Ranking nanobody variants against an arsenate reductase family protein

The target is an arsenate reductase family protein from an unclassified Helicobacter.

Target sequence: MLLFGIKNCGSVQKARKFMDQRGIVYDFIDLKMNAPAKIDIQKWVELKGIEIVLNSKGATYKNLGLKNMDLDLSDKIDLCHKNPLLLKRPIIDNLKNNQILIGFNEEEYKTYFVRSEN

Starting nanobody, numbered sequentially along the chain: EVQLVESGGGLVQAGGSLRLSCAASGFAVSDYHIGWYRQAPGKQRVVVASIHPDGPKLYANSVKGRFTISRDNAKNTVYLQMNSLKPEDTAVYYCARLDEVDEHSYLSWGQGTQVTVSS

Predicted starting complex, target first:
Amino acid sequence: MLLFGIKNCGSVQKARKFMDQRGIVYDFIDLKMNAPAKIDIQKWVELKGIEIVLNSKGATYKNLGLKNMDLDLSDKIDLCHKNPLLLKRPIIDNLKNNQILIGFNEEEYKTYFVRSEN
Amino acid sequence: EVQLVESGGGLVQAGGSLRLSCAASGFAVSDYHIGWYRQAPGKQRVVVASIHPDGPKLYANSVKGRFTISRDNAKNTVYLQMNSLKPEDTAVYYCARLDEVDEHSYLSWGQGTQVTVSS
């Protein structure tokens, strides 16, 4: 199970605390050190949609001025690969079953991981 | 010290061309996302074009086909070639570097260069 994020990001820290307290095993992937491959981003977009994967409310999206550009899906995926801070964080990728979680929501995490704990 | 210095602005007739330069110091332009932005009188500063570390280029719809962003790594300079200029292109043009610290991002700005397109 992979957790993608930024070490000092509040939502990422909440997700790691939730998982660590419950003994859930994961590998942390630092987005500042390891840009996800395009194929991984494509998978996340196929499963959750670009509107969830791409953080259009974040500072990086605003600073790059992407609202004023006519971007197709391929452009958006390439931008996420080149600028991983455009990705909504954290991303949980359960490699065994193609299940992913994007963003931290405690109720979503409880629903997802209660089945795994038991 | 990180510095960005724009030059090449001026007065030009509609249909004319200008080339803006953004000379960088304190960092390599090839390592950062660099963008050109403009602020027309009474309006917000908006993106015009950008270039990524690996060379991908993006353009605002209003300038696509007329403006070209480029980079000369040896001169540590980013350019904006502006062709087929229109009066609505009149603005102060800024170059900026995207900086990212942890989960936060911000732009480091140059001082700007005025472009005035007369009809």
């Amino acid at each position: 199970m992979l957790l993608f994020g930024i070490k000092n990001c509040g939502s990422v820290q909440k997700a790691r605390k939730f998982m660590d307290q419950r003994g859930i095993v994961y590998d942390f992937i630092d987005l500042k050190m390891n840009a996800p491959a395009k194929i991984d981003i494509q998978k996340w977009v196929e499963l959750k949609g670009i509107e969830i994967v791409l953080n259009s409310k974040g500072a990086t999206y605003k600073n790059l001025g992407l609202k004023n550009m006519d971007l197709d899906l391929s452009d958006k995926i390439d931008l996420c690969h080149k600028n991983p801070l455009l990705l909504k964080r954290p991303i949980i990728d359960n490699l065994k079953n193609n299940q992913i979680l994007i963003g931290f929501n405690e109720e979503e995490y409880k629903t997802y991981f209660v089945r795994s704990e038991n | 010290e990180v510095q960005l210095v724009e030059s090449g602005g001026g007065l030009v007739q509609a249909g004319g061309s200008l080339r803006l330069s953004c000379a960088a110091s304190g960092f390599a332009v090839s390592d950062y996302h660099i963008g050109w932005y403009r602020q027309a009188p009474g309006k917000q500063r908006v993106v015009v074009a950008s270039i990524h570390p690996d060379g991908p280029k993006l353009y605002a719809n209003s300038v696509k086909g007329r403006f070209t962003i480029s980079r000369d790594n040896a001169k540590n300079t980013v350019y904006l070639q502006m062709n087929s200029l229109k009066p609505e292109d009149t603005a102060v043009y800024y170059c900026a570097r995207l900086d990212e610290v942890d989960e936060h991002s911000y732009l480091s700005w140059g001082q700007g260069t005025q472009v005035t397109v007369s009809s």

All structures and rankings here are computed predictions, not measurements.

Problem: The first step is S105→L + Y106→T, in the nanobody's CDR3 loop. S105 hydrogen-bonds to T60 and N63 on a target helix, while Y106 only grazes N63. How does the variant compare with the start?

Solution: It ranks lower, so the start remains the incumbent, the best design so far. No reliable binding arrangement emerges. Leucine lacks serine's hydrogen-bonding hydroxyl, but either change could be responsible.

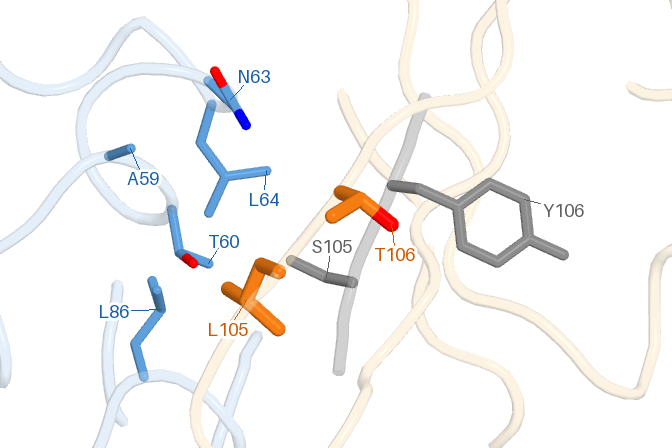
S105→L + Y106→T near target T60, N63 and L64, with old side chains gray, new ones orange and target residues blue. These views use one predicted model apiece and draw its polar contacts as dashes; the description keeps to bonds found in a majority of the models.

Problem: H104, also in CDR3, has no lasting contact with the target. What does H104→T do?

Solution: It is predicted to boost binding greatly and is carried forward. T104 merely brushes target A59 and L85. Elsewhere, binder H52 gains contact with target K82 and the backbone of binder E103 bonds to target R89, while binder S105 loses its bond to the target T60 backbone. The smaller, branched threonine may help the whole loop settle differently.

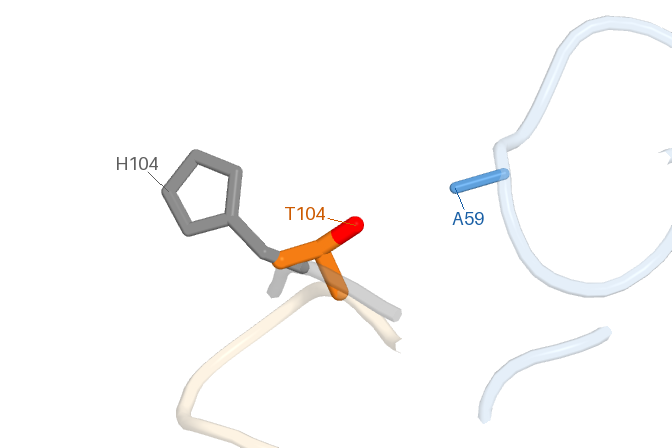
H104→T beside target A59.

Problem: In the new incumbent, S105 still hydrogen-bonds to target T60 and N63. How does S105→K fare?

Solution: The variant ranks far lower and is dropped. Its position on the target is uncertain; a long, charged lysine probably cannot fit where the short serine meets the helix.

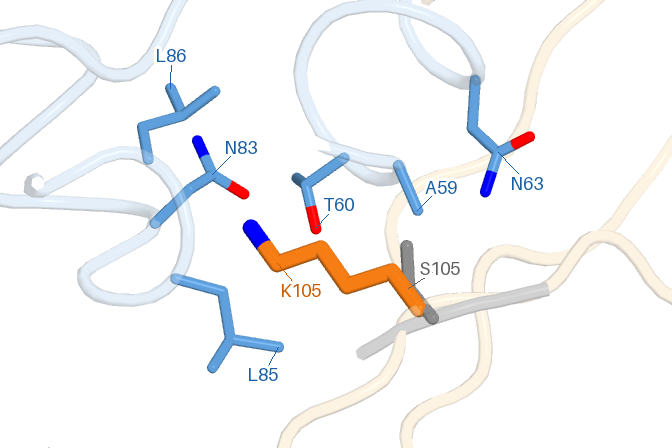
S105→K overlaid on the incumbent's pose, near target A59, T60 and N63.

Problem: H52 in CDR2 rests against target K82. What follows from H52→Y, which exchanges one ring for another?

Solution: The change is expected to reduce affinity sharply and is not kept. The complex cannot be modelled with confidence, perhaps because the larger ring crowds the helix bearing K82.

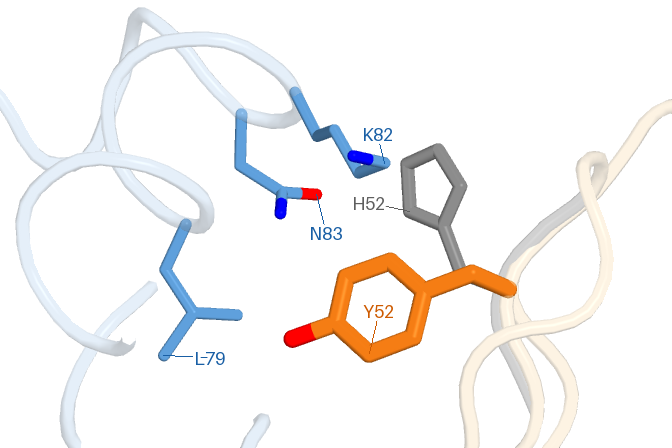
H52→Y overlaid on the incumbent's pose, near target L79, K82 and N83.

Problem: H52→D puts an acid where histidine meets the positively charged target K82. What is the effect?

Solution: It ranks lower, and histidine stays. D52 makes only faint contact with target K82 and N83, suggesting that an opposite charge does not make up for the ring's lost packing.

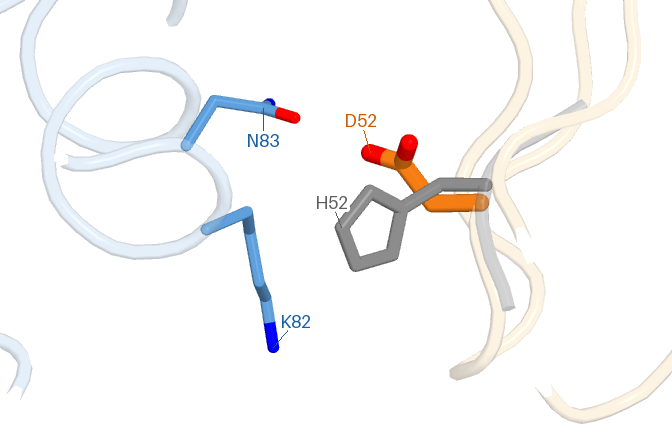
H52→D with target K82 and N83.

Problem: H52→N + L58→W alters two CDR2 residues, the histidine against target K82 and a leucine lying on the hydrophobic target residues M69 and L79. Where does the pair rank?

Solution: Far lower than the incumbent, with no dependable pose. Asparagine may lose the ring's packing and tryptophan may overfill the leucine's space, but this step cannot separate the two.

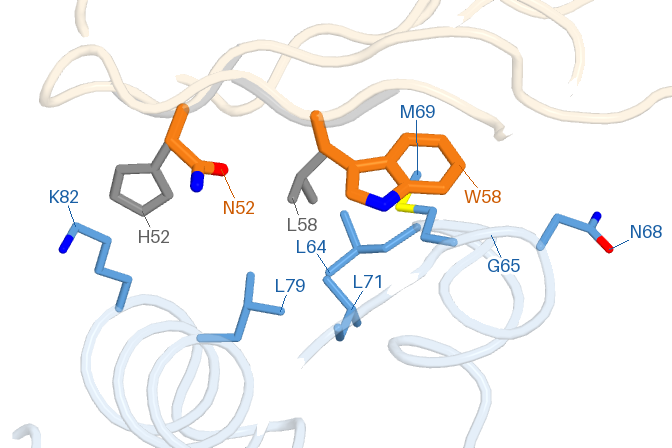
H52→N + L58→W overlaid on the incumbent's pose, near target M69, L79 and K82.

Problem: H33 in CDR1 leans on target L64, and binder S105 bonds to target T60 and N63. What happens when H33→I + S105→A makes both nonpolar?

Solution: The pair is predicted to diminish binding greatly, and neither change is kept. No clear interface emerges. Losing the serine hydroxyl is a plausible cause, though isoleucine may contribute.

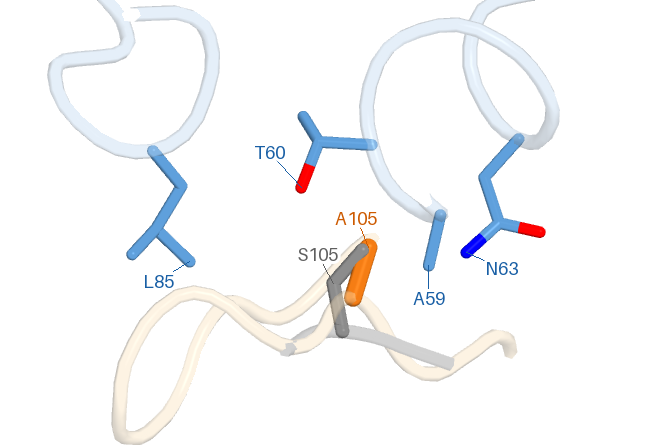
S105→A overlaid on the incumbent's pose, near target T60 and N63.

Problem: Y59→W + V101→I enlarges two peripheral residues. Y59 in CDR2 skims target M69, and V101 in CDR3 skims target K32. Does their size matter?

Solution: Together the changes rank far lower and are discarded. The nanobody's placement becomes uncertain, which such slight original contacts do not explain.

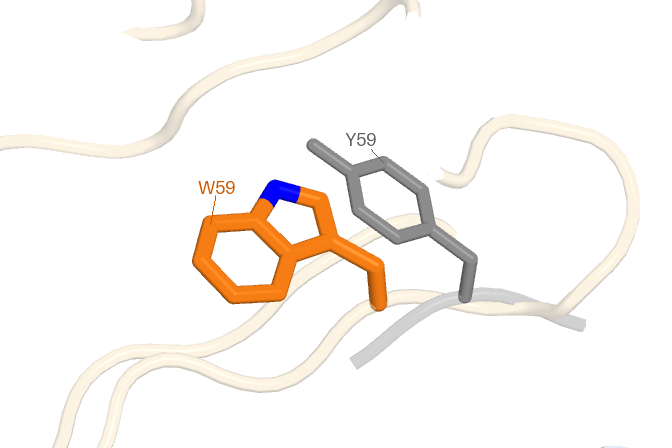
Y59→W, with no target residue close enough to be drawn.

Problem: Binder E103 lies against target loop residues I6 and C9, and its backbone bonds to target R89. What does shortening it with E103→D do?

Solution: Predicted affinity is about the same, so the incumbent stands. D103 keeps all these contacts, suggesting that either length of acid fits.

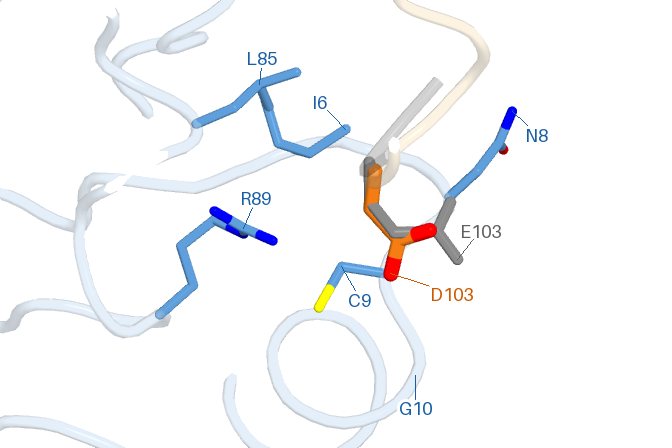
E103→D among target I6, C9 and R89.

Problem: L107 in CDR3 sits against target N63. How does the more polar L107→H compare?

Solution: It is expected to reduce affinity substantially, so leucine remains. There is no trustworthy pose to inspect, but leucine's shape and nonpolar surface may matter even beside a polar partner.

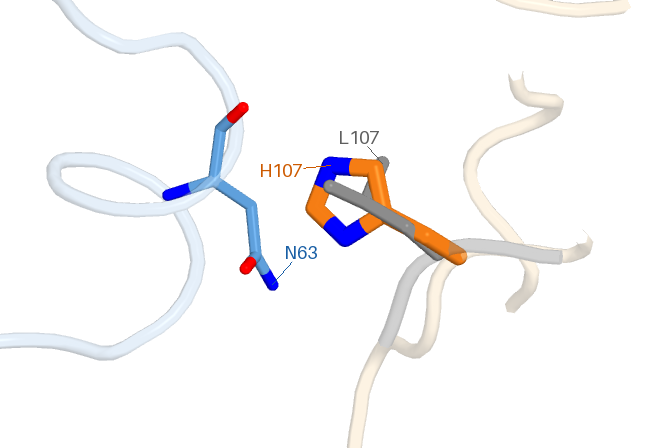
L107→H overlaid on the incumbent's pose, beside target N63.

Problem: Binder D102 touches and hydrogen-bonds to target N8, while its backbone bonds to target K32. What comes of D102→V?

Solution: The variant ranks far lower and is set aside, its binding geometry unresolved. Valine's side chain cannot hydrogen-bond, and its branched, greasy bulk may sit poorly between these polar loop residues.

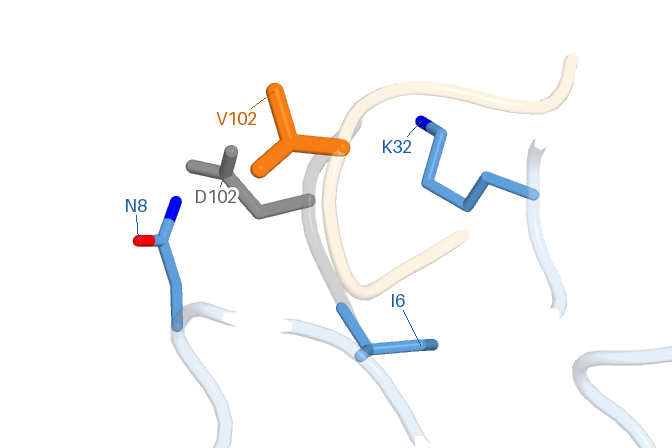
D102→V with target I6, N8 and K32.

Problem: Binder Y106 has only a glancing contact with target N63. What does Y106→R bring?

Solution: Predicted binding diminishes steeply, and tyrosine is retained. No convincing complex forms in the model. The contacts do not explain this, though the aromatic ring might support the shape of CDR3.

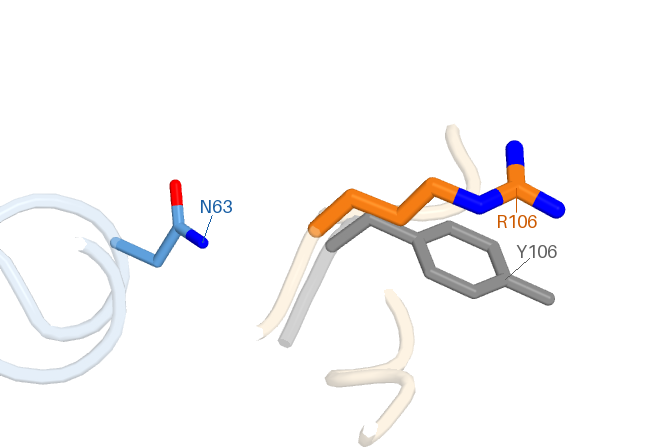
Y106→R beside target N63.

Problem: S105→D offers target T60 and N63 a carboxylate in place of the hydroxyl that bonds to them. How does this step turn out?

Solution: It ranks far lower, leaving serine in place, and yields no settled pose. Aspartate is larger, charged and unable to donate a side-chain hydrogen bond, so polarity alone seems insufficient.

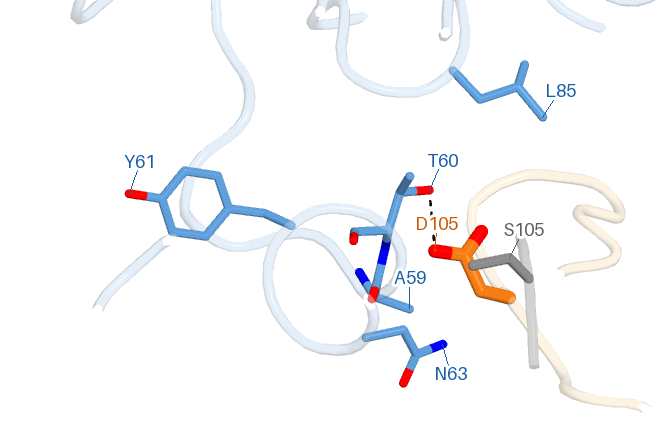
S105→D near target A59, T60 and N63.

Problem: E103→N puts a neutral amide at the binder position that contacts target I6, C9 and, through its backbone, R89. What is the result?

Solution: The change is expected to reduce affinity markedly and is rejected. Its contacts cannot be assigned reliably. Since the similarly sized aspartate is tolerated, negative charge probably matters here, perhaps because R89 is nearby.

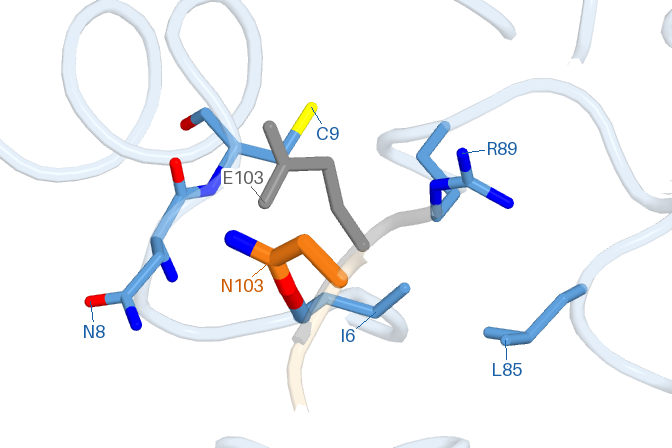
E103→N among target I6, C9 and R89.

Problem: P56 in CDR2 presses against target K82. How does P56→I rank?

Solution: About level with the incumbent, which stays. I56 still meets K82, while binder D102 loses its packing against target N8. Proline's rigid ring appears dispensable.

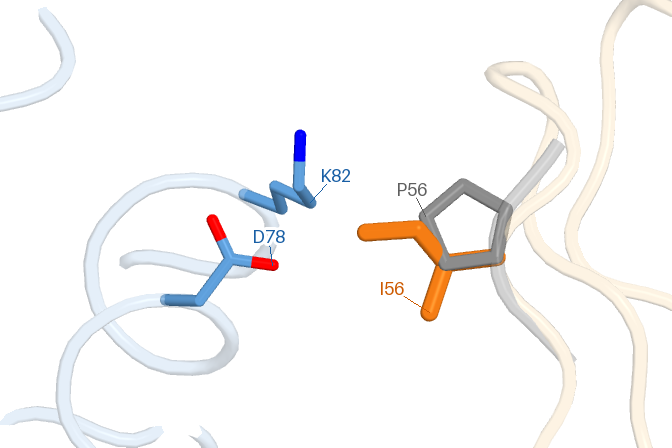
P56→I with target D78 and K82.

Problem: E100 in CDR3 lies against the hydrophobic target L85. What happens with the aromatic replacement E100→Y?

Solution: It is predicted to diminish binding severely and is not adopted. With no credible pose, the cause is unclear, but a rigid ring may not fit where the flexible glutamate does.

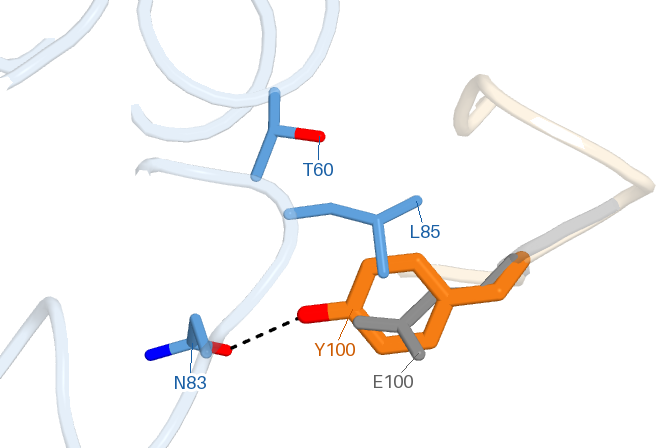
E100→Y near target T60, N83 and L85.

Problem: D102→G + E103→D removes the side chain that bonds to target N8 and shortens the acid against target I6 and C9. Where does this leave the design?

Solution: Its rank is essentially unchanged, and the incumbent holds. G102 loses the N8 contacts but keeps the backbone bond to target K32, and D103 preserves the glutamate's contacts. The N8 bond thus looks optional, at least alongside D103, so valine's penalty at 102 more likely reflects what it adds than what it removes.

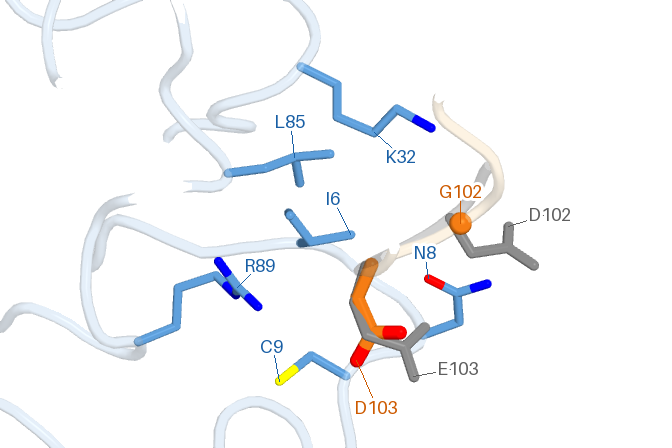
D102→G + E103→D among target N8, C9, K32 and R89.

Problem: P56→M + E103→D replaces the proline on target K82 with a long, flexible side chain and shortens the acid beside target I6, C9 and R89. How does the combination fare?

Solution: It is expected to enhance affinity and becomes the incumbent. M56 reaches target L79 as well as K82, while D103 keeps the existing contacts. Because E103→D alone makes little difference, methionine's added hydrophobic contact is the likely source, although the two changes could act together.

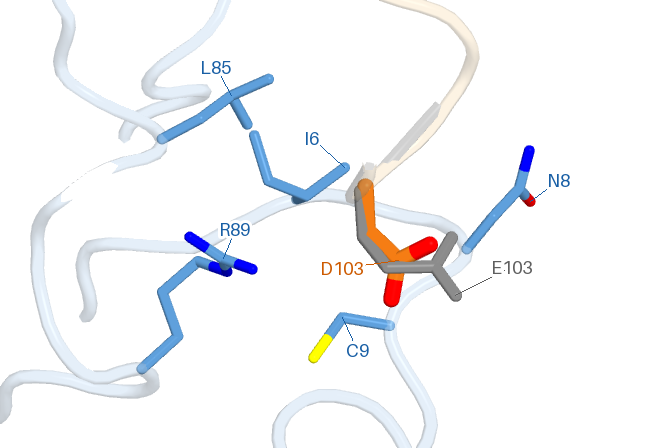
E103→D with target I6, N8, C9 and R89.

The best design overall carries P56→M + E103→D + H104→T. It ranks far higher than the start, and its interface is predicted with moderate confidence.

Final sequence: EVQLVESGGGLVQAGGSLRLSCAASGFAVSDYHIGWYRQAPGKQRVVVASIHPDGMKLYANSVKGRFTISRDNAKNTVYLQMNSLKPEDTAVYYCARLDEVDDTSYLSWGQGTQVTVSS

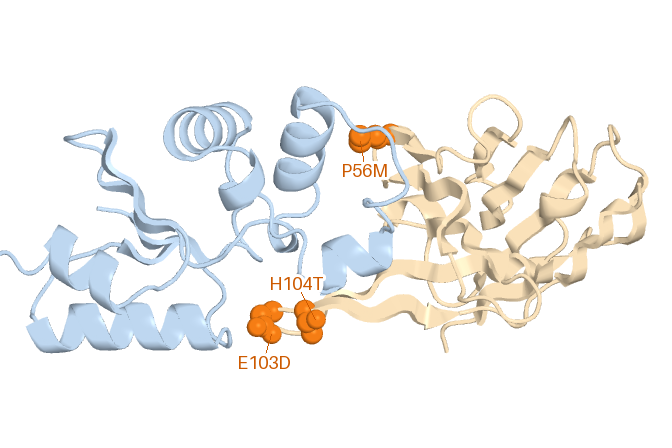
The whole final complex, with the target pale blue, the binder pale orange and side chains that differ from the start as orange spheres.

Against this target, the predictions favor a CDR3 with threonine at 104, a small hydroxyl at 105 for target T60 and N63, and an acid at 103 near target I6, C9 and R89. Position 102 bonds to target K32 through its backbone and accepts aspartate or, alongside D103, glycine. Binder E100, Y106 and L107 are best retained, though little else is tried there.

In CDR2, they favor histidine at 52 against target K82, with methionine at 56 and leucine at 58 covering target L79 and M69 between them. Binder D54 adds a modelled salt bridge to K82. Binder H33 and L98 rest on target L64, while framework Y37, V47 and N61 meet the target stretch from N63 to D70; none of these is varied alone.

The predictions disfavor larger or charged side chains at binder position 105, a neutral amide at 103, valine at 102, and tyrosine or aspartate at 52. They also argue against treating lightly contacting loop residues as free to vary, since changes at 104 and 106 move the ranking far in opposite directions.